Fitting an antibody to a charged helical face of a DUF86 protein

This site on a bacterial DUF86 domain-containing protein posed a problem of mixed chemistry. Lysines and arginines shared a mostly helical surface with acidic residues, and exposed hydrophobic side chains lay among them. A binder had to cover the greasy parts while leaving each charge with either a partner or access to water.

Target sequence: MSSKPRKWKFRLRHVLEAIDRIEAYTSGLTVDQMAADRQRLDAVVWNLTVIGEAVRHIPDTVVSSYPEVPWSQMRGIRNRIVHEYDRLDTDIIWNVVQNELPPLIPVLQRILLEAAE

Starting antibody Fv, heavy (VH) and light (VL) domains: VH: DVQLQESGPSLVKPSQTLSLTCSVTGDSDDDDLWSWIRKFPGNRLEYMGYVFYEESKNYNPSLKSRISITRDTSKNQYYLDLNSVTTEDTATYYCANTDIRYWGQGTLVTVSA VL: DIVLTQSPATLSVTPGNSVSLSCRASQSVGDLLHWYQQKSHESPRLLIKFASTLVSGIPSRFSGSGSGTDFTLSINSVETEDFGMYFCQQNFKTNPTFGGGTKLEIK

Predicted starting complex, target first:
């Protein structure tokens, strides 16, 4: 049914998959090592935008049911990681990767398990 | 609730393709992930992969060159194809819901000459 | 992949006694560790989710504890219907993995 918000579950799974890829790309590195490898940095940034896009498609009913998730911060990732003139802020990217994404894993997995019940 | 039932051959010859069907009944959600898991002799469980609605897929890396998981929403069925099987693919195969909460009954597939 | 190591492989117990089953992860999985029971000729059944949350309908003699890398499933006063295989499973990564299982059998 076209009005049913059926796509939100796989949007959350896309977020989890993007987090896994970002962790794989950055494991064992420093922020300077990440920033110095342009292909790696671009891959990390792409996956951050995947997260933001996926969250933009989550229905308001789901958002209001799980206020513990930082939905607005996730939706705004693209704007948060870019300075003026579209320059990347590698310190913000690193902070998102190291500190903001890992706590999302158990929260999102819990939401998905509860929704299946 | 959702109910799942595996079907397909119980005996497959080496080098052939193992093909199984998962039939789903009950209150299913179009955005559920449908997974395949197998249990080897000796009780080791292996997650094989899943398919999303519209064929978004994620496969266990150890199987990625041999596995295909597909879906037919019009029949409410999900499929496993495992190519080039050997006797080491002998296992009980289960389909399961996204979060591995609901499992089918399982079907034993033996790979033998 | 995250490797889950269960011990012991086999645990013999007289009904009425209590047991504990161990699951150790090769890296932290937070609380994303779940326990399943599989009796002969049955599908696996979820017992404990998120390390310590008892699933509705599961007897209260089952409990789980731990976080990070070390987890325990406890069965207080084992009953005859509890014999079978027990598996731990993690979904911290999007490719879930299972432990090798512990067989609980009558002593």

Residues are numbered sequentially along each chain, without an antibody numbering scheme. Binder residues are labelled heavy or light. All structures and effects were computed, with each outcome taken from a comparison of predicted interfaces, and nothing was measured.

In the starting model, the heavy chain faced the target's N-terminal stretch, from Arg6 to Glu17, and also reached Leu113 and Glu117. The light chain lay along target Ile105 to Leu113, with its CDR3 extending to target Leu16, Glu17, Asp20 and Glu23. Each variant made a single swap in the best design so far and was compared with it.

Variant 1. Heavy p.Glu54Asp, in CDR2, gave a predicted gain. The glutamate had made no lasting contact with the target, whereas the aspartate rested against target Phe10 and hydrogen-bonded to target His14. Neighbouring heavy Tyr53 also came to lie against target Lys7. The charge was unchanged, so the benefit probably came from geometry: with one methylene fewer, the carboxylate was less mobile and apparently better placed. This became the best design so far.

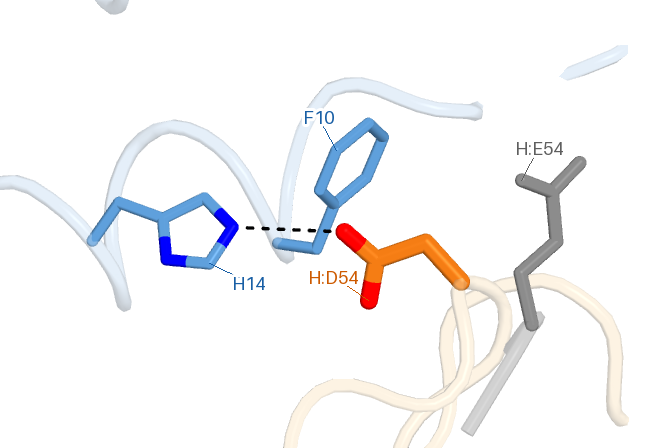
Heavy p.Glu54Asp beside target Phe10 and His14, with the old side chain in gray, the new one in orange and target residues in blue. These views use one predicted model apiece and draw its polar contacts as dashes; some don't hold up in repeat predictions, and the text doesn't count them.

Variant 2. Heavy p.Asp99Asn, in CDR3, was predicted to bind far worse. The aspartate had formed a salt bridge with target Arg13 and leaned on target Leu113. Asparagine kept the leucine contact but lost the bridge. Since the two side chains are almost the same size and shape, the comparison pointed to the negative charge as the important feature, and the aspartate stayed.

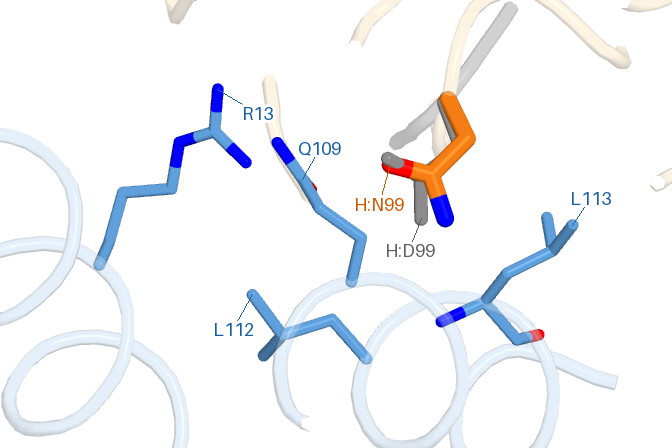
Heavy p.Asp99Asn with target Arg13, Gln109, Leu112 and Leu113.

Variant 3. Light p.Phe50Glu, in CDR2, produced a large predicted loss. The phenylalanine had covered target Arg110 and Leu113, and without it the antibody could not be placed reliably on the target. An acid near an arginine can look attractive, but target Arg110 already had light Asp31 as a partner. The ring probably supplied a broad nonpolar surface for the leucine and the arginine's stalk, which a carboxylate could not replace. The swap was dropped.

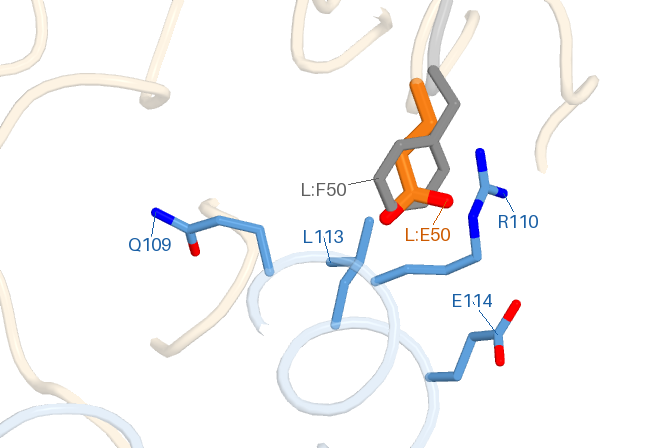
Light p.Phe50Glu laid onto the earlier design's pose, with target Gln109, Arg110, Leu113 and Glu114.

Variant 4. For heavy p.Asp54Tyr, the predicted effect was strongly negative. The aspartate had sat against target Phe10 and hydrogen-bonded to target His14, while the tyrosine variant yielded no trustworthy binding arrangement. A bulky ring may have been hard to fit beside those two target rings, and the swap also removed a charge. Of the three residues seen here, the shortest fared best, and it was retained.

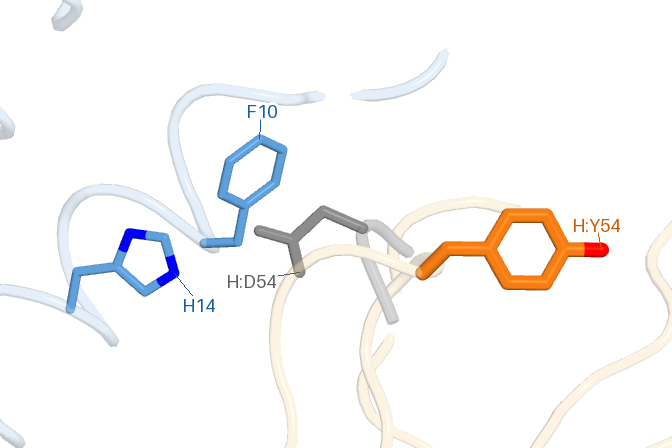
Heavy p.Asp54Tyr next to target Phe10 and His14.

Variant 5. Light p.Thr94Met, in CDR3, was predicted to weaken binding greatly. The threonine had nestled against target Leu16, Glu17 and Asp20, bonding to Asp20 through both its backbone and its side chain. With methionine, the modelled complex became too uncertain to read. Methionine is longer and has no hydroxyl, so it plausibly both crowded this spot and deprived the target's aspartate of a hydrogen-bond donor. Threonine was kept.

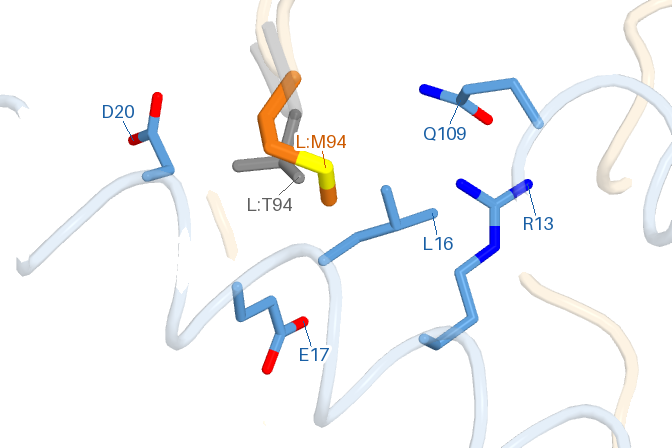
Light p.Thr94Met among target Arg13, Leu16, Glu17, Asp20 and Gln109.

Variant 6. With light p.Gly30Leu, in CDR1, the antibody was predicted to bind better. Glycine, having no side chain, had made no steady contact. Leucine reached target Pro106, and light Phe50 added a contact with target Gln109. An exposed proline ring is a good partner for an aliphatic side chain, so the likely explanation was extra nonpolar surface buried without giving up an existing interaction. The leucine was carried forward alongside heavy Asp54.

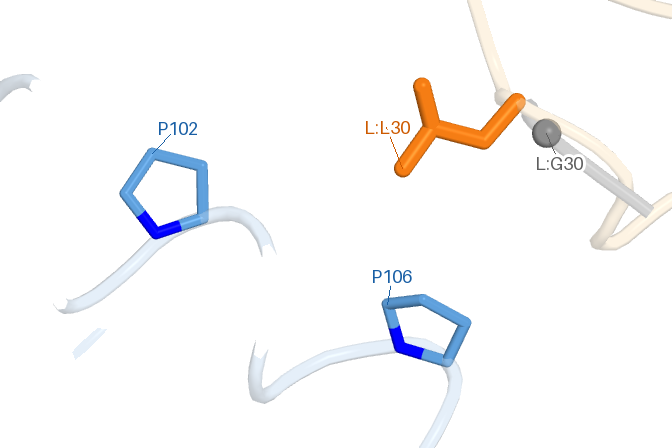
Light p.Gly30Leu near target Pro102 and Pro106.

Variant 7. A large predicted loss followed light p.Leu32Pro, also in CDR1. This leucine had fitted against target Ile105, Pro106 and Gln109, and the proline variant had no dependable position on the target. Proline has a shorter reach, lacks a backbone NH and restricts the loop's conformation. It may therefore have uncovered the patch, distorted the loop, or both. It was not adopted.

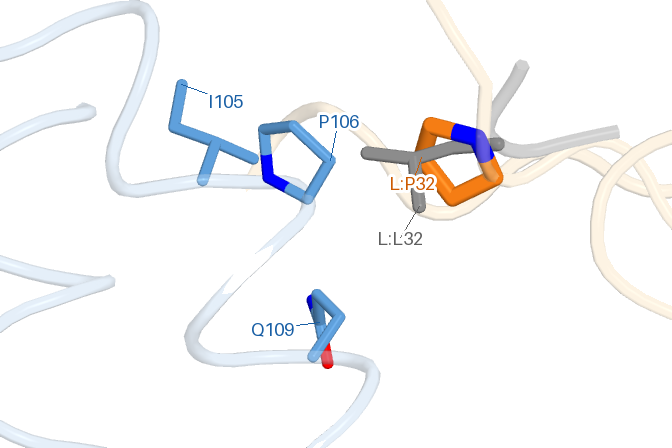
Light p.Leu32Pro superimposed on the earlier design's pose, with target Ile105, Pro106 and Gln109.

Variant 8. Light p.Leu32Phe was predicted to bind much worse. Phenylalanine preserved the hydrophobic character of the residue facing target Ile105, Pro106 and Gln109, yet no credible complex emerged. Taken with the proline result, this suggested that the position was selective for shape. A branched leucine seemed to suit a space that a larger, flat ring did not, so leucine remained.

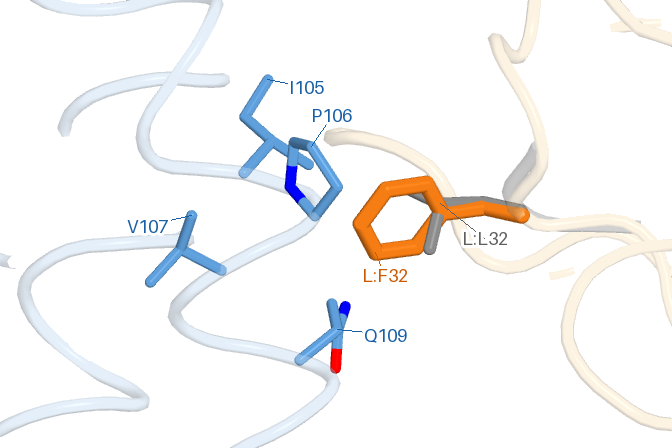
Light p.Leu32Phe placed on the earlier design's pose, with target Ile105, Pro106, Val107 and Gln109.

Variant 9. Light p.Phe92Tyr, in CDR3, left predicted binding about the same. Both rings lay against target Ile105, and tyrosine added a hydrogen bond to target Glu23. That bond may have done little more than replace bonds to water, particularly as the glutamate was already paired with light Lys93. An additional contact in a model need not bring a net benefit. The best design so far kept phenylalanine.

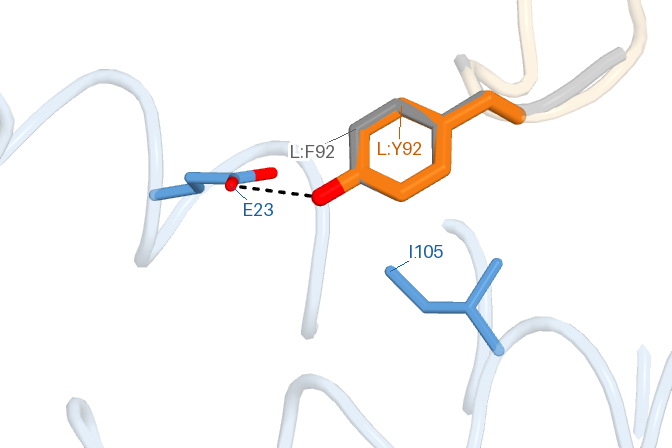
Light p.Phe92Tyr with target Glu23 and Ile105.

Variant 10. The predicted effect of heavy p.Leu33Lys, in CDR1, was sharply negative. The leucine had rested against target Arg13, and the lysine variant could not be modelled in a convincing bound position. An uncharged residue can lie along an arginine's hydrocarbon stalk, but lysine would bring a positive charge close to another. Repulsion and the cost of burying that charge were the likely causes, and the swap was discarded.

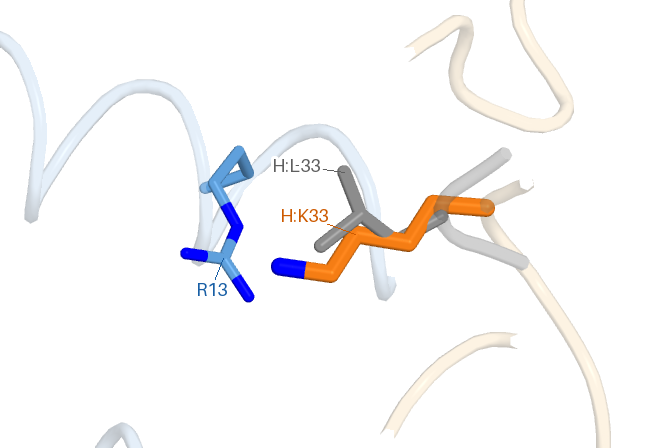
Heavy p.Leu33Lys overlaid on the earlier design's pose, beside target Arg13.

Variant 11. Light p.Phe92Ser was predicted to weaken binding severely. The ring that had covered target Ile105 was gone, and the placement of the antibody became unreliable. Serine offered a hydroxyl, as tyrosine had, but almost no nonpolar surface. Together, the two variants suggested that covering the isoleucine was what mattered at this position. Phenylalanine again stayed.

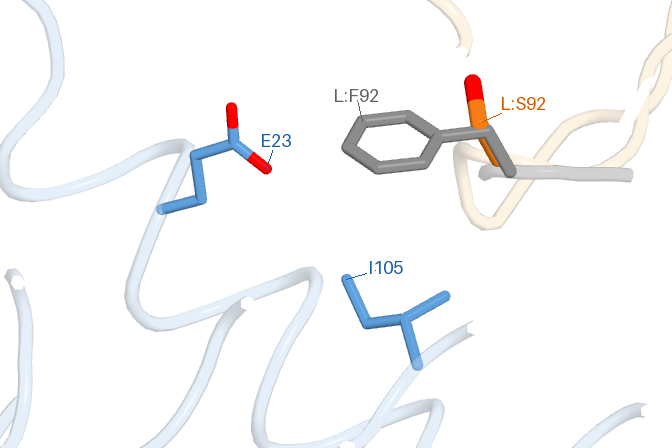
Light p.Phe92Ser shown on the earlier design's pose, with target Glu23 and Ile105.

Variant 12. Heavy p.Leu33Trp made no clear predicted difference. Tryptophan kept the contact with target Arg13 and extended to target Leu112. Elsewhere, heavy Asp30 formed a salt bridge with target Lys4, heavy Asp31 met target Trp8, and heavy Ser56 took over from heavy Asp54 in hydrogen-bonding to target His14. The contacts did not explain why this brought no gain. The tolerance of so large a residue did suggest that lysine's problem had been charge rather than size. Leucine was retained.

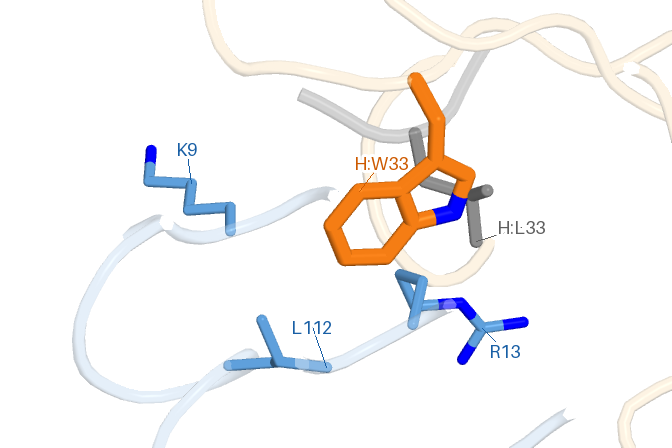
Heavy p.Leu33Trp with target Lys9, Arg13 and Leu112.

Variant 13. For heavy p.Thr98Ser, in CDR3, the predicted effect was neutral. The threonine had no consistent target contact in the best design so far, and serine only grazed target Ala116. Heavy Asp29 gained a salt bridge with target Lys7, and heavy Arg101 lay closer against target Glu117, without evident benefit. The lost methyl group apparently contributed little, and the swap was not taken forward.

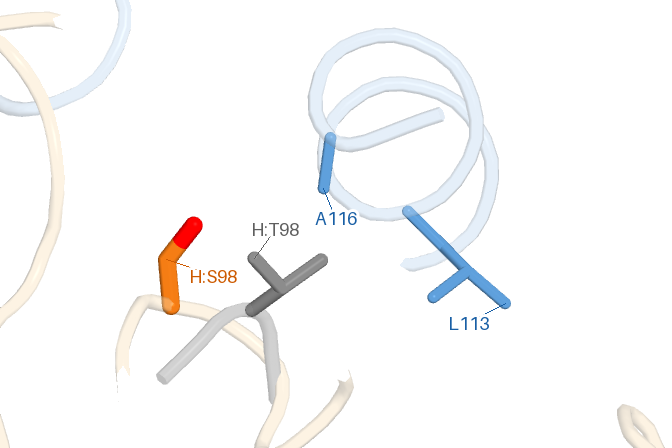
Heavy p.Thr98Ser near target Leu113 and Ala116.

Variant 14. Heavy p.Phe52Tyr, in CDR2, was predicted to bind about as well as the best design so far. Phenylalanine had contacted target Phe10 and Arg13. Tyrosine kept those contacts, spread to target His14 and Glu17, and hydrogen-bonded to the glutamate. Meanwhile, heavy Asp54 lost its bond to target His14, so the changes may have cancelled. Either ring appeared acceptable, and phenylalanine stayed.

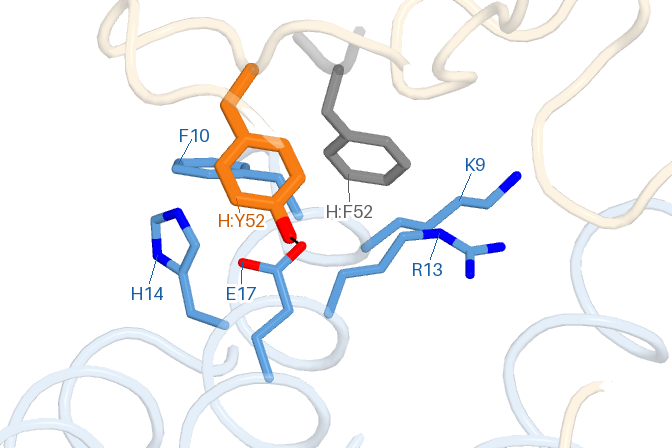
Heavy p.Phe52Tyr with target Lys9, Phe10, Arg13, His14 and Glu17.

Variant 15. Light p.Asp31Glu, in CDR1, came out as a predicted loss. Both acids formed a salt bridge with target Arg110, and the variant even added one between heavy Asp32 and target Arg13, so the contacts alone did not account for the result. One possibility was that aspartate already spanned the distance, leaving glutamate's extra length to add only strain or flexibility. Aspartate was kept.

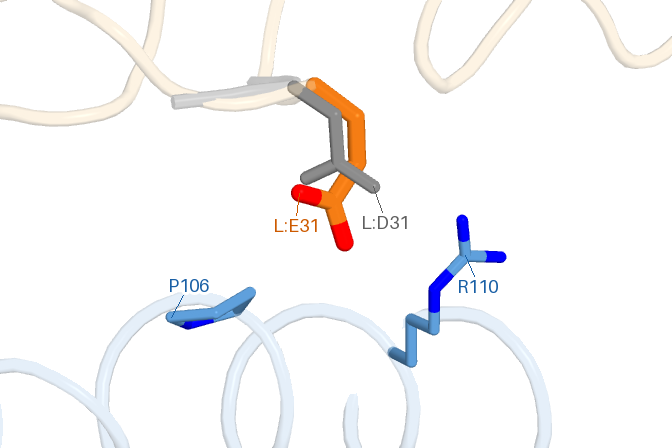
Light p.Asp31Glu beside target Pro106 and Arg110.

Variant 16. Heavy p.Asn58Asp, in CDR2, led to a large predicted loss. The asparagine had only brushed target Glu17, yet with aspartate the binding geometry could no longer be trusted. An amide can donate a hydrogen bond to a glutamate, whereas a second carboxylate would be expected to repel it. Even a lightly contacting position could thus be sensitive to charge. The swap was rejected.

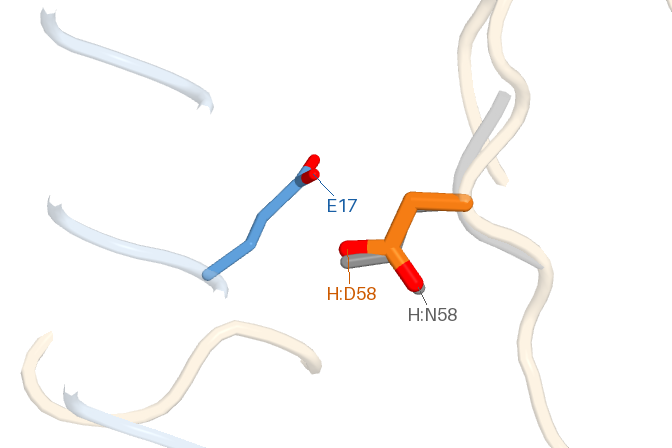
Heavy p.Asn58Asp laid onto the earlier design's pose, next to target Glu17.

Variant 17. Heavy p.Asp99Glu was predicted to strengthen binding. In the model of the best design so far, the aspartate made only glancing contact with target Arg13, Leu112 and Leu113. Glutamate formed a salt bridge with Arg13 and settled against Leu112, Leu113 and Ala116. Nearby, heavy Leu33 met target Phe10, heavy Asp30 paired with target Lys4, and heavy Arg101 lay against target Leu113. Heavy Asp54 lost its contact with target Phe10, and heavy Arg101 its bridge to target Glu117. Read alongside the asparagine variant, this suggested that the position needed a negative charge and benefited from longer reach. The glutamate joined the best design so far.

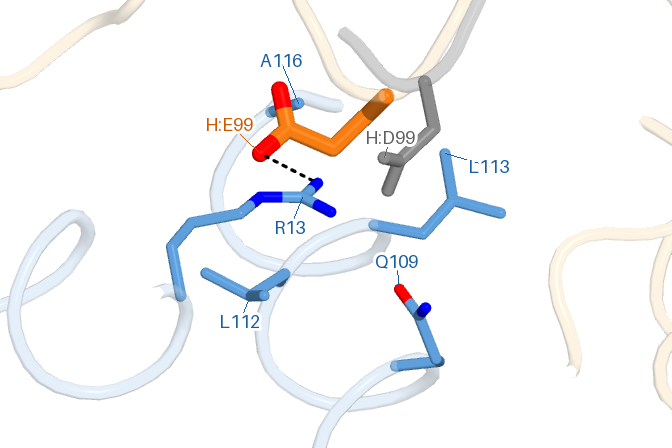
Heavy p.Asp99Glu with target Arg13, Gln109, Leu112, Leu113 and Ala116.

Variant 18. Heavy p.Arg101Gln, in CDR3, left the prediction essentially unchanged. Arginine and glutamine both rested against target Leu113. The arginine was no longer bridging to target Glu117, which probably explained why its charge could be removed at no clear cost. The swap was not carried forward.

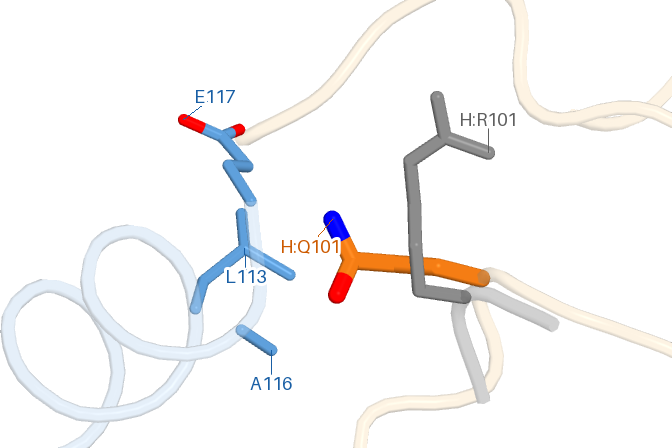
Heavy p.Arg101Gln near target Leu113, Ala116 and Glu117.

The best design overall was variant 17, combining heavy p.Glu54Asp + p.Asp99Glu with light p.Gly30Leu. It was predicted to bind far better than the starting antibody, and its interface was modelled with confidence.

Final sequences: VH: DVQLQESGPSLVKPSQTLSLTCSVTGDSDDDDLWSWIRKFPGNRLEYMGYVFYDESKNYNPSLKSRISITRDTSKNQYYLDLNSVTTEDTATYYCANTEIRYWGQGTLVTVSA VL: DIVLTQSPATLSVTPGNSVSLSCRASQSVLDLLHWYQQKSHESPRLLIKFASTLVSGIPSRFSGSGSGTDFTLSINSVETEDFGMYFCQQNFKTNPTFGGGTKLEIK

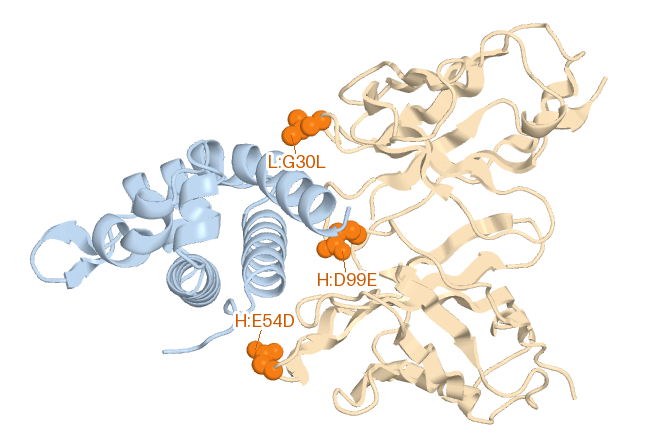
The whole final complex, with the target in pale blue, the binder in pale orange and the side chains that differ from the start as orange spheres.

On the heavy chain, the predictions favored an acid at 99 facing target Arg13, preferably glutamate, and an uncharged, hydrophobic residue at 33. Either phenylalanine or tyrosine served at 52, while heavy Tyr50 and Asn58 offered neutral hydrogen-bond donors to target Glu17. Aspartate was preferred at 54, although its direct contacts did not persist in the final model. That model also placed heavy Asp29 to Asp32 against target Lys4, Lys7 and Lys9, but no swap tested those acids.

On the light chain, the predictions favored well-fitted nonpolar cover: leucines at 30 and 32 around target Pro106, an aromatic ring at 92 over target Ile105, and phenylalanine at 50 over target Arg110 and Leu113. Light Asp31 for target Arg110 and light Thr94 for target Asp20 supplied short polar partners. The changes to avoid were like charges beside target Arg13 or Glu17, loss of the acid at heavy 99, replacement of the light chain's contacting rings with small or charged residues, proline at light 32, and extra bulk at heavy 54, light 32 or light 94. Acid length had to be judged site by site, since the predictions favored the longer one at heavy 99 and the shorter one at heavy 54 and light 31.